# Shaping a nanobody against a DUF2958 protein

The surface this nanobody covers is a patch of strands, flanking loops and a short helix on a bacterial DUF2958 domain-containing protein. Both hydrophobic and charged side chains line it.

Target: MQLITEEVLKILLANGLKSACDPDHDPYPVIKLFTPDANATWLISEAHPGEPDILFGLCDLGLGFPELGSVRLSEIEAIRGAIGLPVERDIHFKAERPISEYARLALVTRSITV

Starting nanobody: QVQLQESGGGLVQAGGSLRLSCAASGTISRIYLAGWYRQAPGKEREFVATIFLELMTQYADSVKGRFTISRDNAKNTVYLQMNSLKPEDTAVYYCAVSLNNILNPDGEFDYWGQGTQVTVSS

A model of the two together, with the target as the first chain:
């Protein structure tokens, strides 16, 4: 059970390449990851073209300070919540807006609410 | 059992810099979440910065761009680099850590340090 499939990774890498060349690039999040037994959520839009283990997105650790930033996929895979469950991919998530708009909405609510 | 010892505080002029260290000792496997908090006299303790694992950092708006949290896993030490210090940064600074890979729903840390005083004079 892969958290990030080969198909998703190709999309994330394409976004990362375009962002490296275009400062106005504002992609839609590709996937949502979450902790089923904690309060963390990630909306991931890009993977670093030189190091695909490094992802970029909107990160909410449940501390009230959601923020755009980088995160290592291998570290996300090691996370466990309160009853020992791993991070999961929300297979029903469909992005409706660019990552920057999700970030602005999260600042208002102090969390990712999608 | 884990003990946290902060160091690097002191008196500094406005515009100056300090680097705080938080050394963790005892039975330690890995620090997963670390944070810095501060408390000025007569005020409640407030969030300054956190680092989760190696890359995920978050900062209070009042310090963003001036402070940098970092860590050295080999030394079990967490740092706070404080630049462009202002008198408003005067407080006792506390480090806190969590030593397991579980994100706590309430944001609670397992261990807290005793604090180090930072005083910024005008």
């Amino acid at each position: 059970m892969q958290l990030i499939t080969e198909e998703v990774l190709k999309i994330l890498l394409a976004n990362g390449l375009k962002s490296a060349c275009d400062p106005d690039h504002d992609p839609y999040p590709v996937i949502k990851l979450f902790t089923p037994d904690a309060n963390a959520t990630w909306l991931i839009s890009e993977a670093h073209p030189g190091e695909p283990d490094i992802l970029f997105g909107l990160c909410d650790l449940g501390l009230g300070f959601p923020e755009l930033g980088s995160v290592r996929l291998s570290e996300i895979e090691a996370i466990r919540g309160a009853i020992g469950l791993p991070v999961e991919r929300d297979i029903h998530f469909k992005a409706e807006r660019p990552i920057s708009e999700y970030a602005r909405l999260a600042l208002v609510t102090r969390s990712i609410t999608v | 059992q884990v003990q946290l010892q902060e160091s690097g505080g002191g008196l500094v002029q406005a515009g100056g810099s300090l680097r705080l260290s938080c050394a963790a000792s005892g039975t330690i496997s890995r620090i997963y979440l670390a944070g810095w908090y501060r408390q000025a006299p007569g005020k409640e303790r407030e969030f300054v910065a956190t680092i989760f694992l190696e890359l995920m950092t978050q900062y209070a708006d009042s310090v963003k761009g001036r402070f940098t949290i970092s860590r050295d896993n080999a030394k079990n030490t967490v740092y706070l680099q404080m630049n462009s210090l202002k008198p408003e940064d005067t407080a006792v600074y506390y480090c806190a850590v969590s030593l397991n890979n579980i994100l706590n729903p309430d944001g609670e840390f397992d261990y807290w340090g005793q604090g180090t005083q930072v005083t910024v004079s005008s």

All structures and binding outcomes here come from computational prediction, and none has been measured in an assay. Numbering runs sequentially along each chain, without an antibody numbering scheme. Every swap is in the binder, mostly in its three binding loops, CDR1 to CDR3. Each round is compared with the working design, the best so far, which changes only when a variant beats it.

## CDR2 against the strands and helix

Round 1. Should we expect Leu53Arg to leave binding intact, or change it?

Prediction: Change it, for the worse. Leu53 in CDR2 rests against the target's helix at Glu75. Arginine might seem a natural partner for that acid, but the variant finds no reliable binding position.

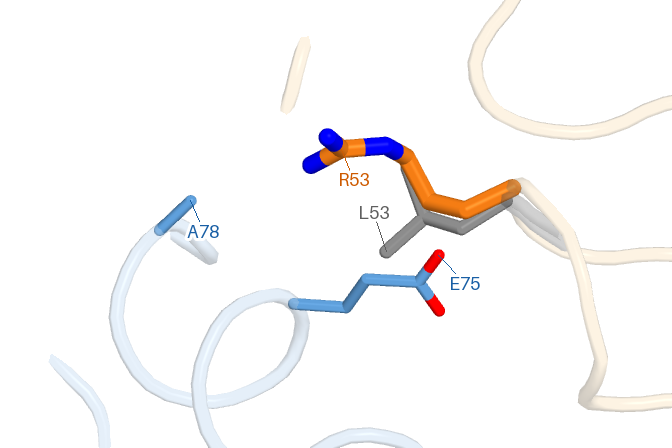
Leu53Arg near target Glu75 and Ala78, with the old side chain gray, the new one orange and target residues blue. The close-ups each come from a single predicted structure, whose polar contacts are dashed; the text counts only contacts that most of the models share.

Round 2. Would Phe52Met + Leu55Asn be worth keeping?

Prediction: Not especially; binding barely changes. Methionine preserves the phenylalanine's contacts with target Leu61 and Ile79. Asn55 gives up the leucine's hold on target Ile54, Val71 and Arg72 and only grazes Glu75. New contacts, including binder Thr50 against target Leu63, may compensate.

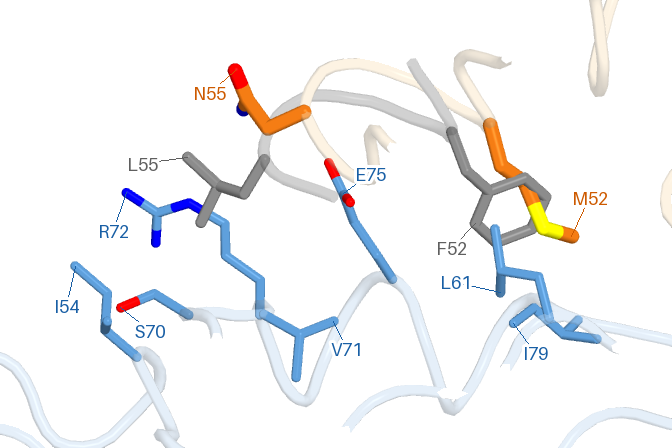
Phe52Met + Leu55Asn near target Ile54, Leu61, Val71 and Ile79.

Round 3. Can Gln58Ile out-bind the working design?

Prediction: No, it ties. Gln58 in CDR2 lies against target Phe65 and hydrogen-bonds to its backbone. Isoleucine cannot make that bond but touches both Phe65 and Leu61, apparently an even trade.

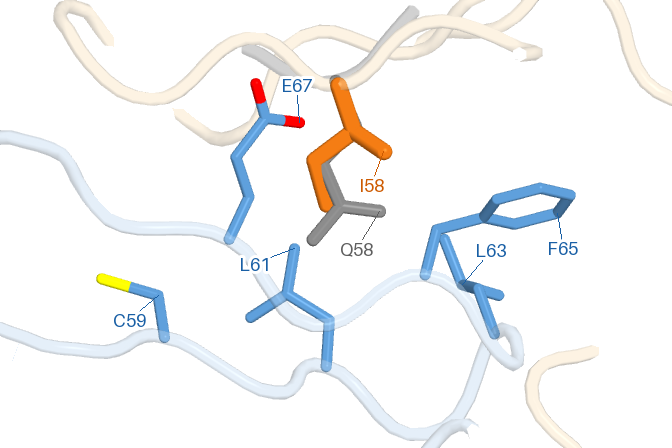
Gln58Ile near target Leu61 and Phe65.

Round 4. How would you describe the impact of Gln58Arg?

Prediction: Positive, most likely. Arginine's long chain still lies against target Phe65, and binder Tyr32 gains contact with target Ile79. The glutamine's hydrogen bond goes, as does the salt bridge from binder Lys64 to target Glu67. A positive charge may suit the neighborhood of Glu67, though the contacts do not clearly explain the gain. Gln58Arg joins the working design.

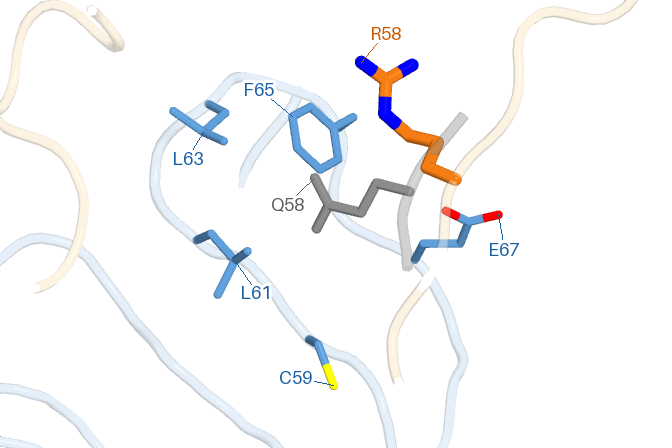
Gln58Arg near target Phe65 and Glu67.

## CDR1 and CDR2 around target Ile79

Round 5. Does Tyr32Phe + Phe52Leu preserve binding, or alter it?

Prediction: It alters it, for the worse. Tyr32 in CDR1 touches target Ile79 and hydrogen-bonds to the backbone of Arg80, while Phe52 meets target Trp42 and Leu61. The swaps remove a hydroxyl and a ring, and no dependable pose emerges. Either could be responsible.

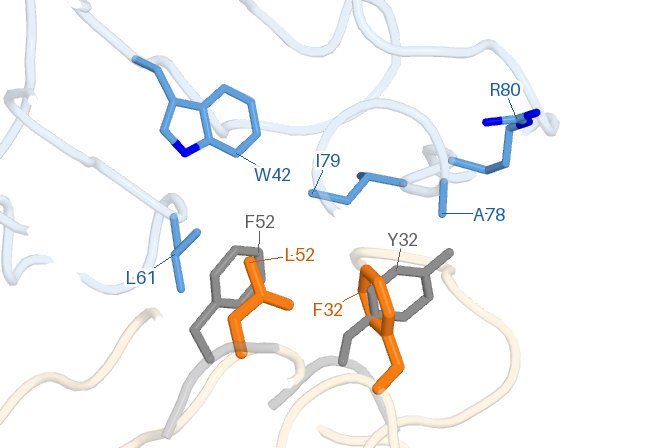
Tyr32Phe + Phe52Leu near target Trp42, Leu61, Ile79 and Arg80.

Round 6. If Tyr32Asn were adopted, would it be worth keeping?

Prediction: No, binding declines. The variant has no settled position on the target. Asparagine can form hydrogen bonds, but is probably too short and polar to replace a ring against target Ile79.

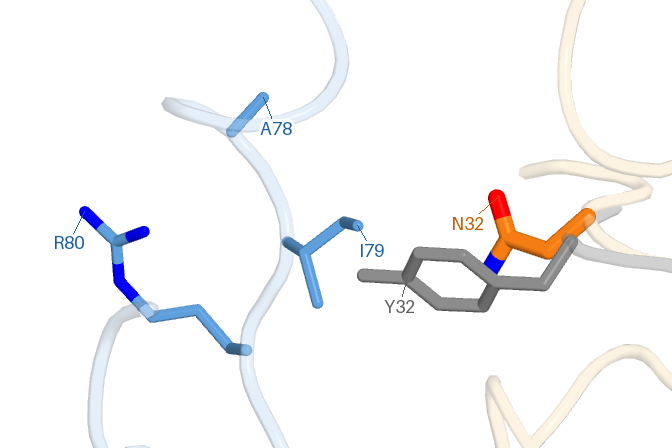
Tyr32Asn near target Ile79 and Arg80.

Round 7. Can Leu53Gly bind more strongly than the working design?

Prediction: No, they are level. Leucine touches target Glu75 and Ile79, whereas glycine just brushes Glu75. Meanwhile binder Phe52 reaches target Val71, and binder Arg58 forms a salt bridge with target Glu67. The leucine appears dispensable, but stays for now.

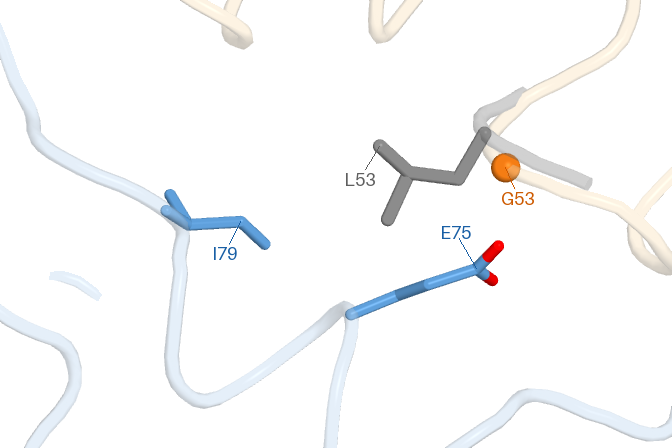
Leu53Gly near target Glu75 and Ile79.

Round 8. What is the impact of Tyr32Arg + Leu53Met?

Prediction: Strongly negative, most likely. Both original residues lean on target Ile79, and with both replaced the pose becomes uncertain. A charge beside that hydrophobic residue could be costly, as could a longer chain at 53.

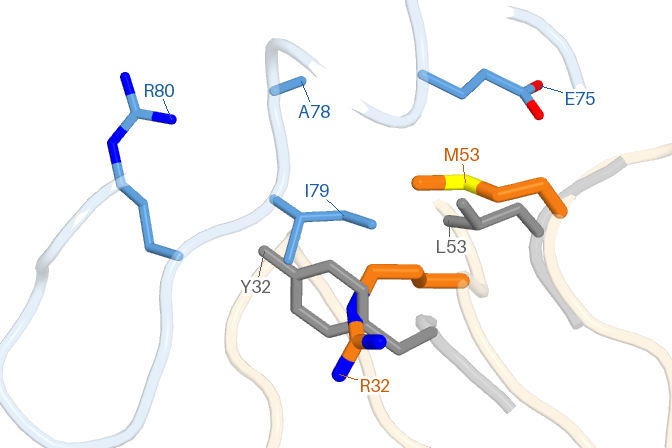
Tyr32Arg + Leu53Met near target Glu75, Ile79 and Arg80.

Round 9. Should we expect Tyr32His + Glu54Arg + Pro105Ile to change binding?

Prediction: Yes, much for the worse. Binder Glu54 forms a salt bridge with target Arg72, so reversing its charge plausibly turns attraction into repulsion. The variant also replaces the tyrosine at target Ile79 and a CDR3 proline that skims target Asn39. No convincing pose remains, and the causes cannot be separated.

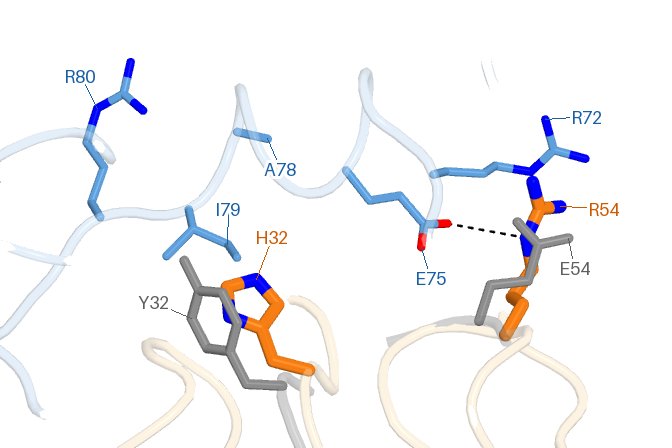
Tyr32His and Glu54Arg near target Arg72, Glu75 and Ile79.

## CDR3 and its neighboring loops

Round 10. Would Asn104Asp be worth adopting?

Prediction: Not especially; binding hardly moves. Neither residue at this CDR3 position keeps steady contact with the target, so the added charge probably has little to act on. Binder Leu103 gains a backbone hydrogen bond to target Asn39, without evident benefit.

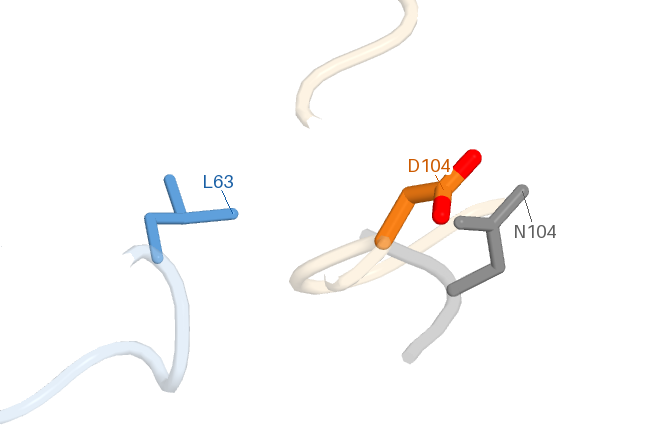
Asn104Asp near target Leu63.

Round 11. Can Leu53Ile out-bind the working design?

Prediction: No, it falls far short. Leucine's contacts with target Glu75 and Ile79 give way to an unresolved pose. Isoleucine is the same size but branches closer to the backbone. Since glycine is tolerated and arginine is not, shape and room seem to matter more here than hydrophobicity.

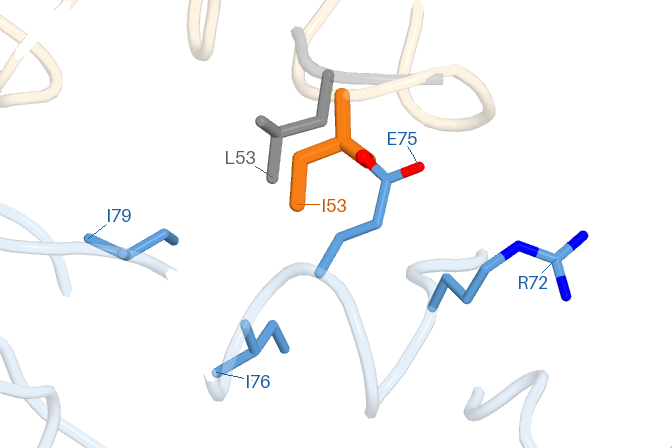
Leu53Ile near target Glu75 and Ile79.

Round 12. How would you describe the impact of Phe52Asn + Met56Trp + Arg58Leu?

Prediction: Very negative, most likely. These CDR2 positions cover target Trp42 and Leu61, Cys59 and Glu67, and Phe65, respectively. The swaps put a polar group on a hydrophobic patch, add bulk and remove a charge. Any of these might explain why the variant cannot be placed reliably.

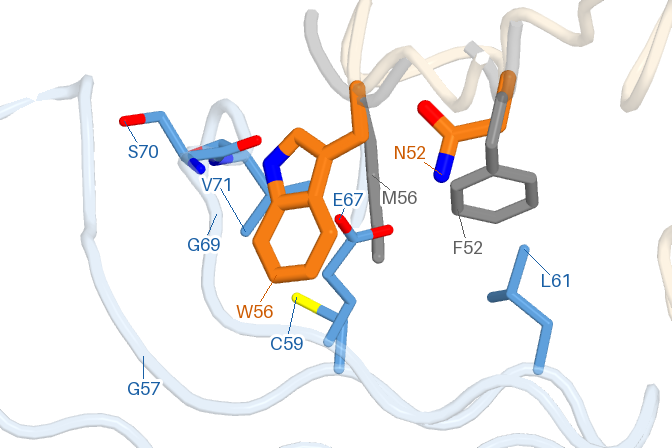
Phe52Asn and Met56Trp, overlaid on the earlier pose, near target Cys59, Leu61 and Glu67.

Round 13. Will Tyr32Leu + Leu53Gly + Asp106Gly leave binding intact, or change it?

Prediction: Change it, for the better. The binder shifts position. Leu32 loses the tyrosine's hydrogen bond and only grazes target Ile79, while Gly53 skims Glu75. In CDR3, Gly106 comes lightly against target Asn39, Gly62 and Leu63, where the aspartate had no steady contact.

Binder Phe52 now reaches target Val71, binder Asn101 meets target Ala78, and binder Leu103 pairs its backbone with that of target Arg80. Smaller side chains may let the loops settle closer, though Leu53Gly alone gives no gain. All three swaps are carried forward.

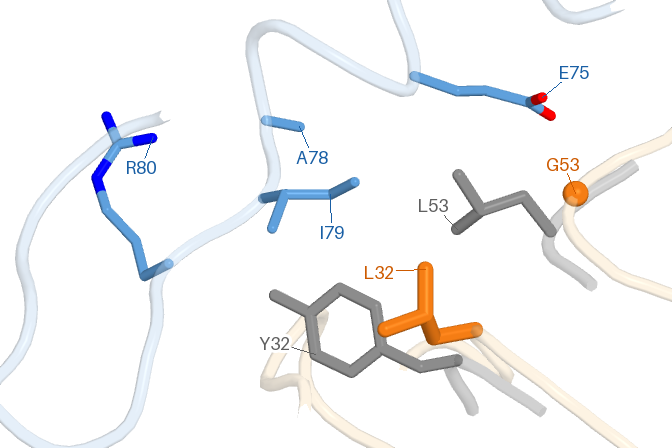
Tyr32Leu and Leu53Gly near target Glu75, Ala78, Ile79 and Arg80.

## The hydrophobic patch and its rim

Round 14. Would the reversal Leu32Tyr be worth keeping?

Prediction: No, binding weakens. The tyrosine brushes target Ala78 instead of Ile79 and does not recover its hydrogen bond. Binder Leu55 loses target Val71 and binder Met56 loses target Glu67, although other contacts form. In this setting, the smaller leucine seems the better fit.

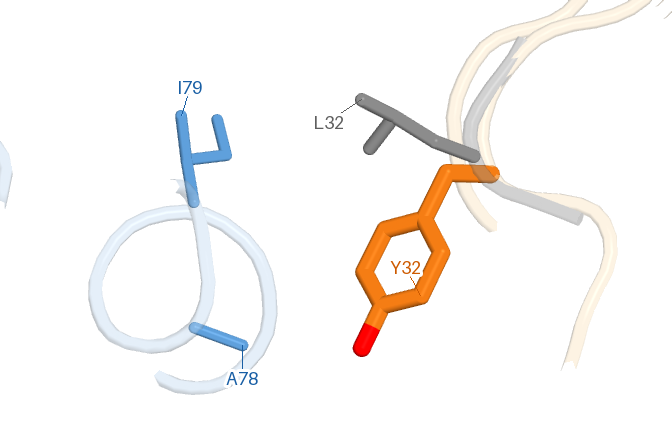
Leu32Tyr near target Ala78 and Ile79.

Round 15. Can Leu55Arg outdo the working design?

Prediction: No, it falls well short. Leu55 sits against target Ile54, Ser70 and Val71. Arginine retains only Ser70 and brings its positive charge close to target Arg72. Neutral asparagine is tolerated here in round 2, alongside Phe52Met, so repulsion is a likelier explanation than lost hydrophobic contact alone.

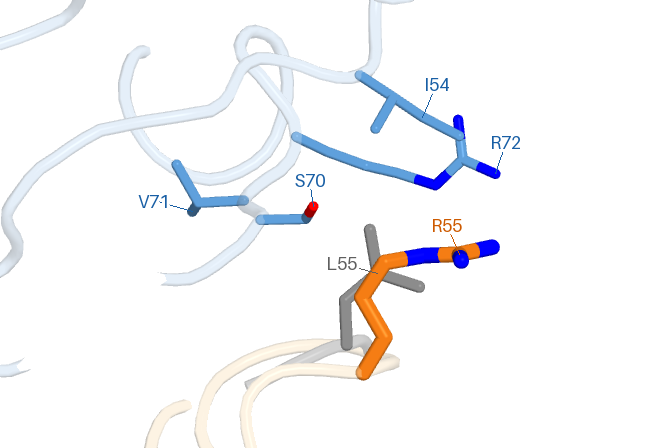
Leu55Arg near target Ile54, Ser70, Val71 and Arg72.

Round 16. What is the impact of Leu55Ile + Asn101Val + Ile102Tyr?

Prediction: Sharply negative, most likely. Ile55 keeps the leucine's partners, but the pose shifts. Val101 touches target Ile79 instead of Ala78, and Tyr102 lies against target Ala38 and Ala82, where isoleucine brushed Arg80 and Gly81. Binder positions 101 and 103 both lose their backbone hydrogen bonds to target Arg80. The added packing apparently cannot replace that pairing, though no single swap can be blamed.

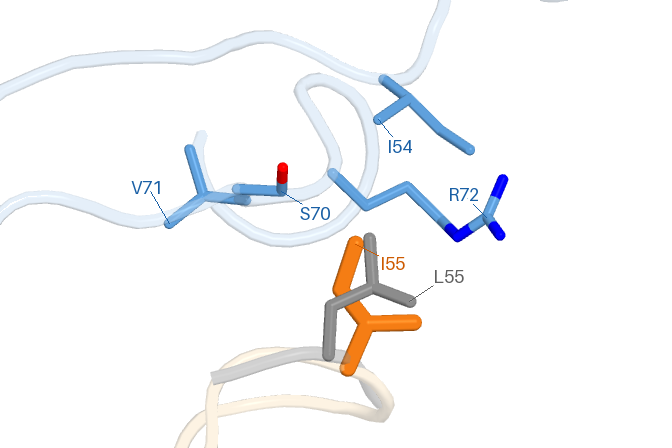
Leu55Ile near target Ile54, Ser70 and Val71.

Round 17. Should we expect Phe52Leu + Gly53Tyr to leave binding intact?

Prediction: No, it becomes far worse. Phe52 spans target Leu61, Val71 and Ile79, and Gly53 sits lightly by Glu75. The variant has no trustworthy pose. Leucine may underfill the patch, tyrosine may crowd the helix, or both.

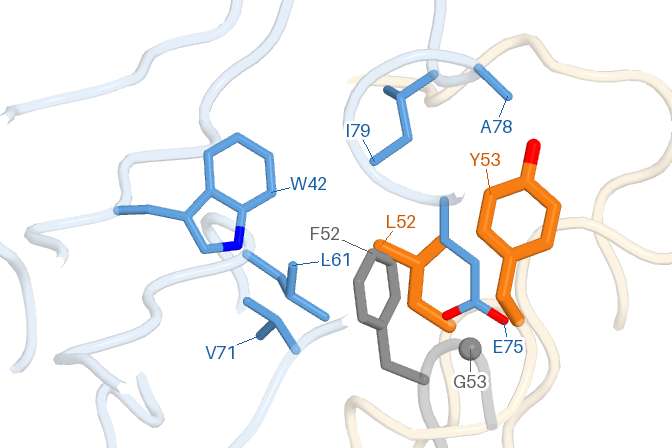
Phe52Leu + Gly53Tyr near target Leu61, Val71, Glu75 and Ile79.

## The periphery and the loop contacts

Round 18. If Ile28Ser + Tyr59His were adopted, would it be worth keeping?

Prediction: Yes, binding improves. Neither position 28 in CDR1 nor 59 in CDR2 holds steady contact with the target, before or after. Binder Pro105 gains contact with target Ala38. An indirect effect on loop shape is possible, but the contacts leave the improvement largely unexplained. Both swaps enter the working design.

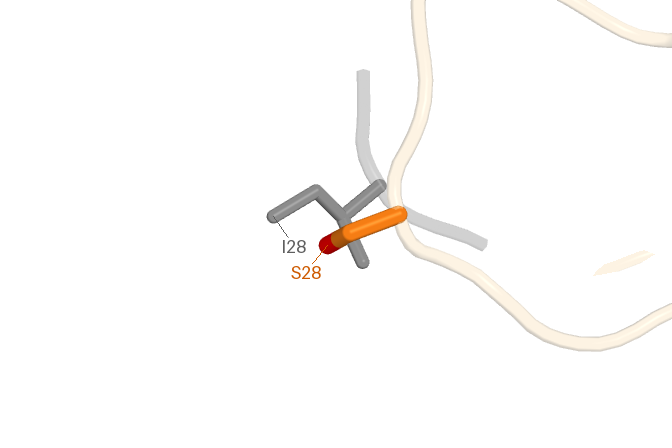
Ile28Ser, with no target residue near enough to be drawn.

Round 19. Can Leu33Tyr + Phe52Ser + Leu103Glu out-bind the working design?

Prediction: No, it falls short. Tyr33 in CDR1 adds target Leu61 to the leucine's contact with Leu63. Ser52, however, only grazes Leu61, where phenylalanine also covered Trp42, Val71 and Ile79. Glu103 loses steady contact, and the backbone pairing with target Arg80 moves from binder positions 101 and 103 to Asn100. Weaker packing and displaced pairing could both contribute.

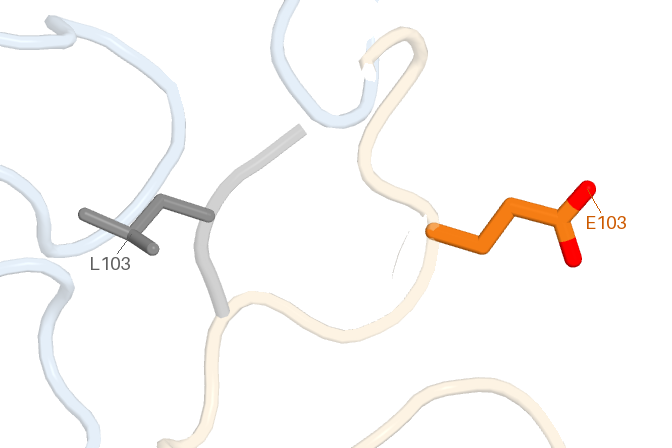
Leu103Glu, with the old binder overlaid on the new pose and no target residue near enough to be drawn.

## What this target wants

The best design comes from round 18 and carries Ile28Ser + Tyr32Leu + Leu53Gly + Gln58Arg + Tyr59His + Asp106Gly. It is predicted to bind far better than the starting nanobody, with moderate confidence in the modelled interface.

Best design: QVQLQESGGGLVQAGGSLRLSCAASGTSSRILLAGWYRQAPGKEREFVATIFGELMTRHADSVKGRFTISRDNAKNTVYLQMNSLKPEDTAVYYCAVSLNNILNPGGEFDYWGQGTQVTVSS

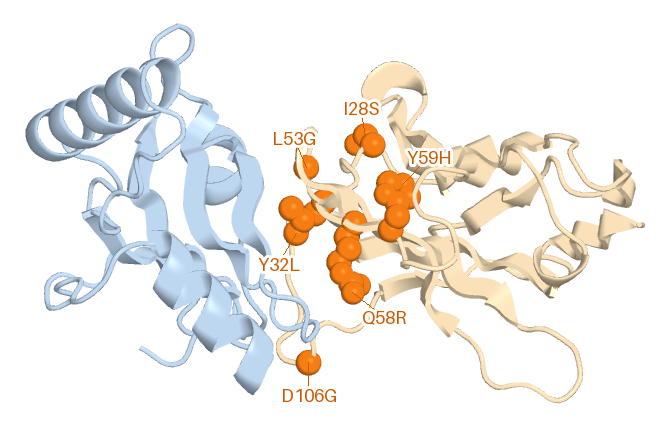
The whole final complex, with the target pale blue, the binder pale orange and side chains that differ from the start as orange spheres.

The predictions favor a hydrophobic center built on CDR2. Binder Phe52 covers target Trp42, Leu61, Val71 and Ile79, and a large nonpolar side chain seems appropriate there. Binder Leu55 meets target Ile54, Ser70 and Val71, and binder Met56 meets target Cys59 and Glu67. Arginine is the preferred residue tried at binder position 58, against target Phe65. Leucine at 32 suits target Ile79 when accompanied by glycines at 53 and 106.

Around the rim, the favored design pairs binder Glu54 with target Arg72 and binder Arg30 with target Glu75. CDR3 holds target Arg80 through the backbones of Asn101 and Leu103, so loop shape probably matters more there than added bulk.

The predictions argue against arginine or isoleucine at binder position 53, asparagine at 32, and positive charge near target Arg72, especially at 55. They also disfavor combinations that put a small polar residue at 52 or disturb CDR3's backbone pairing with target Arg80.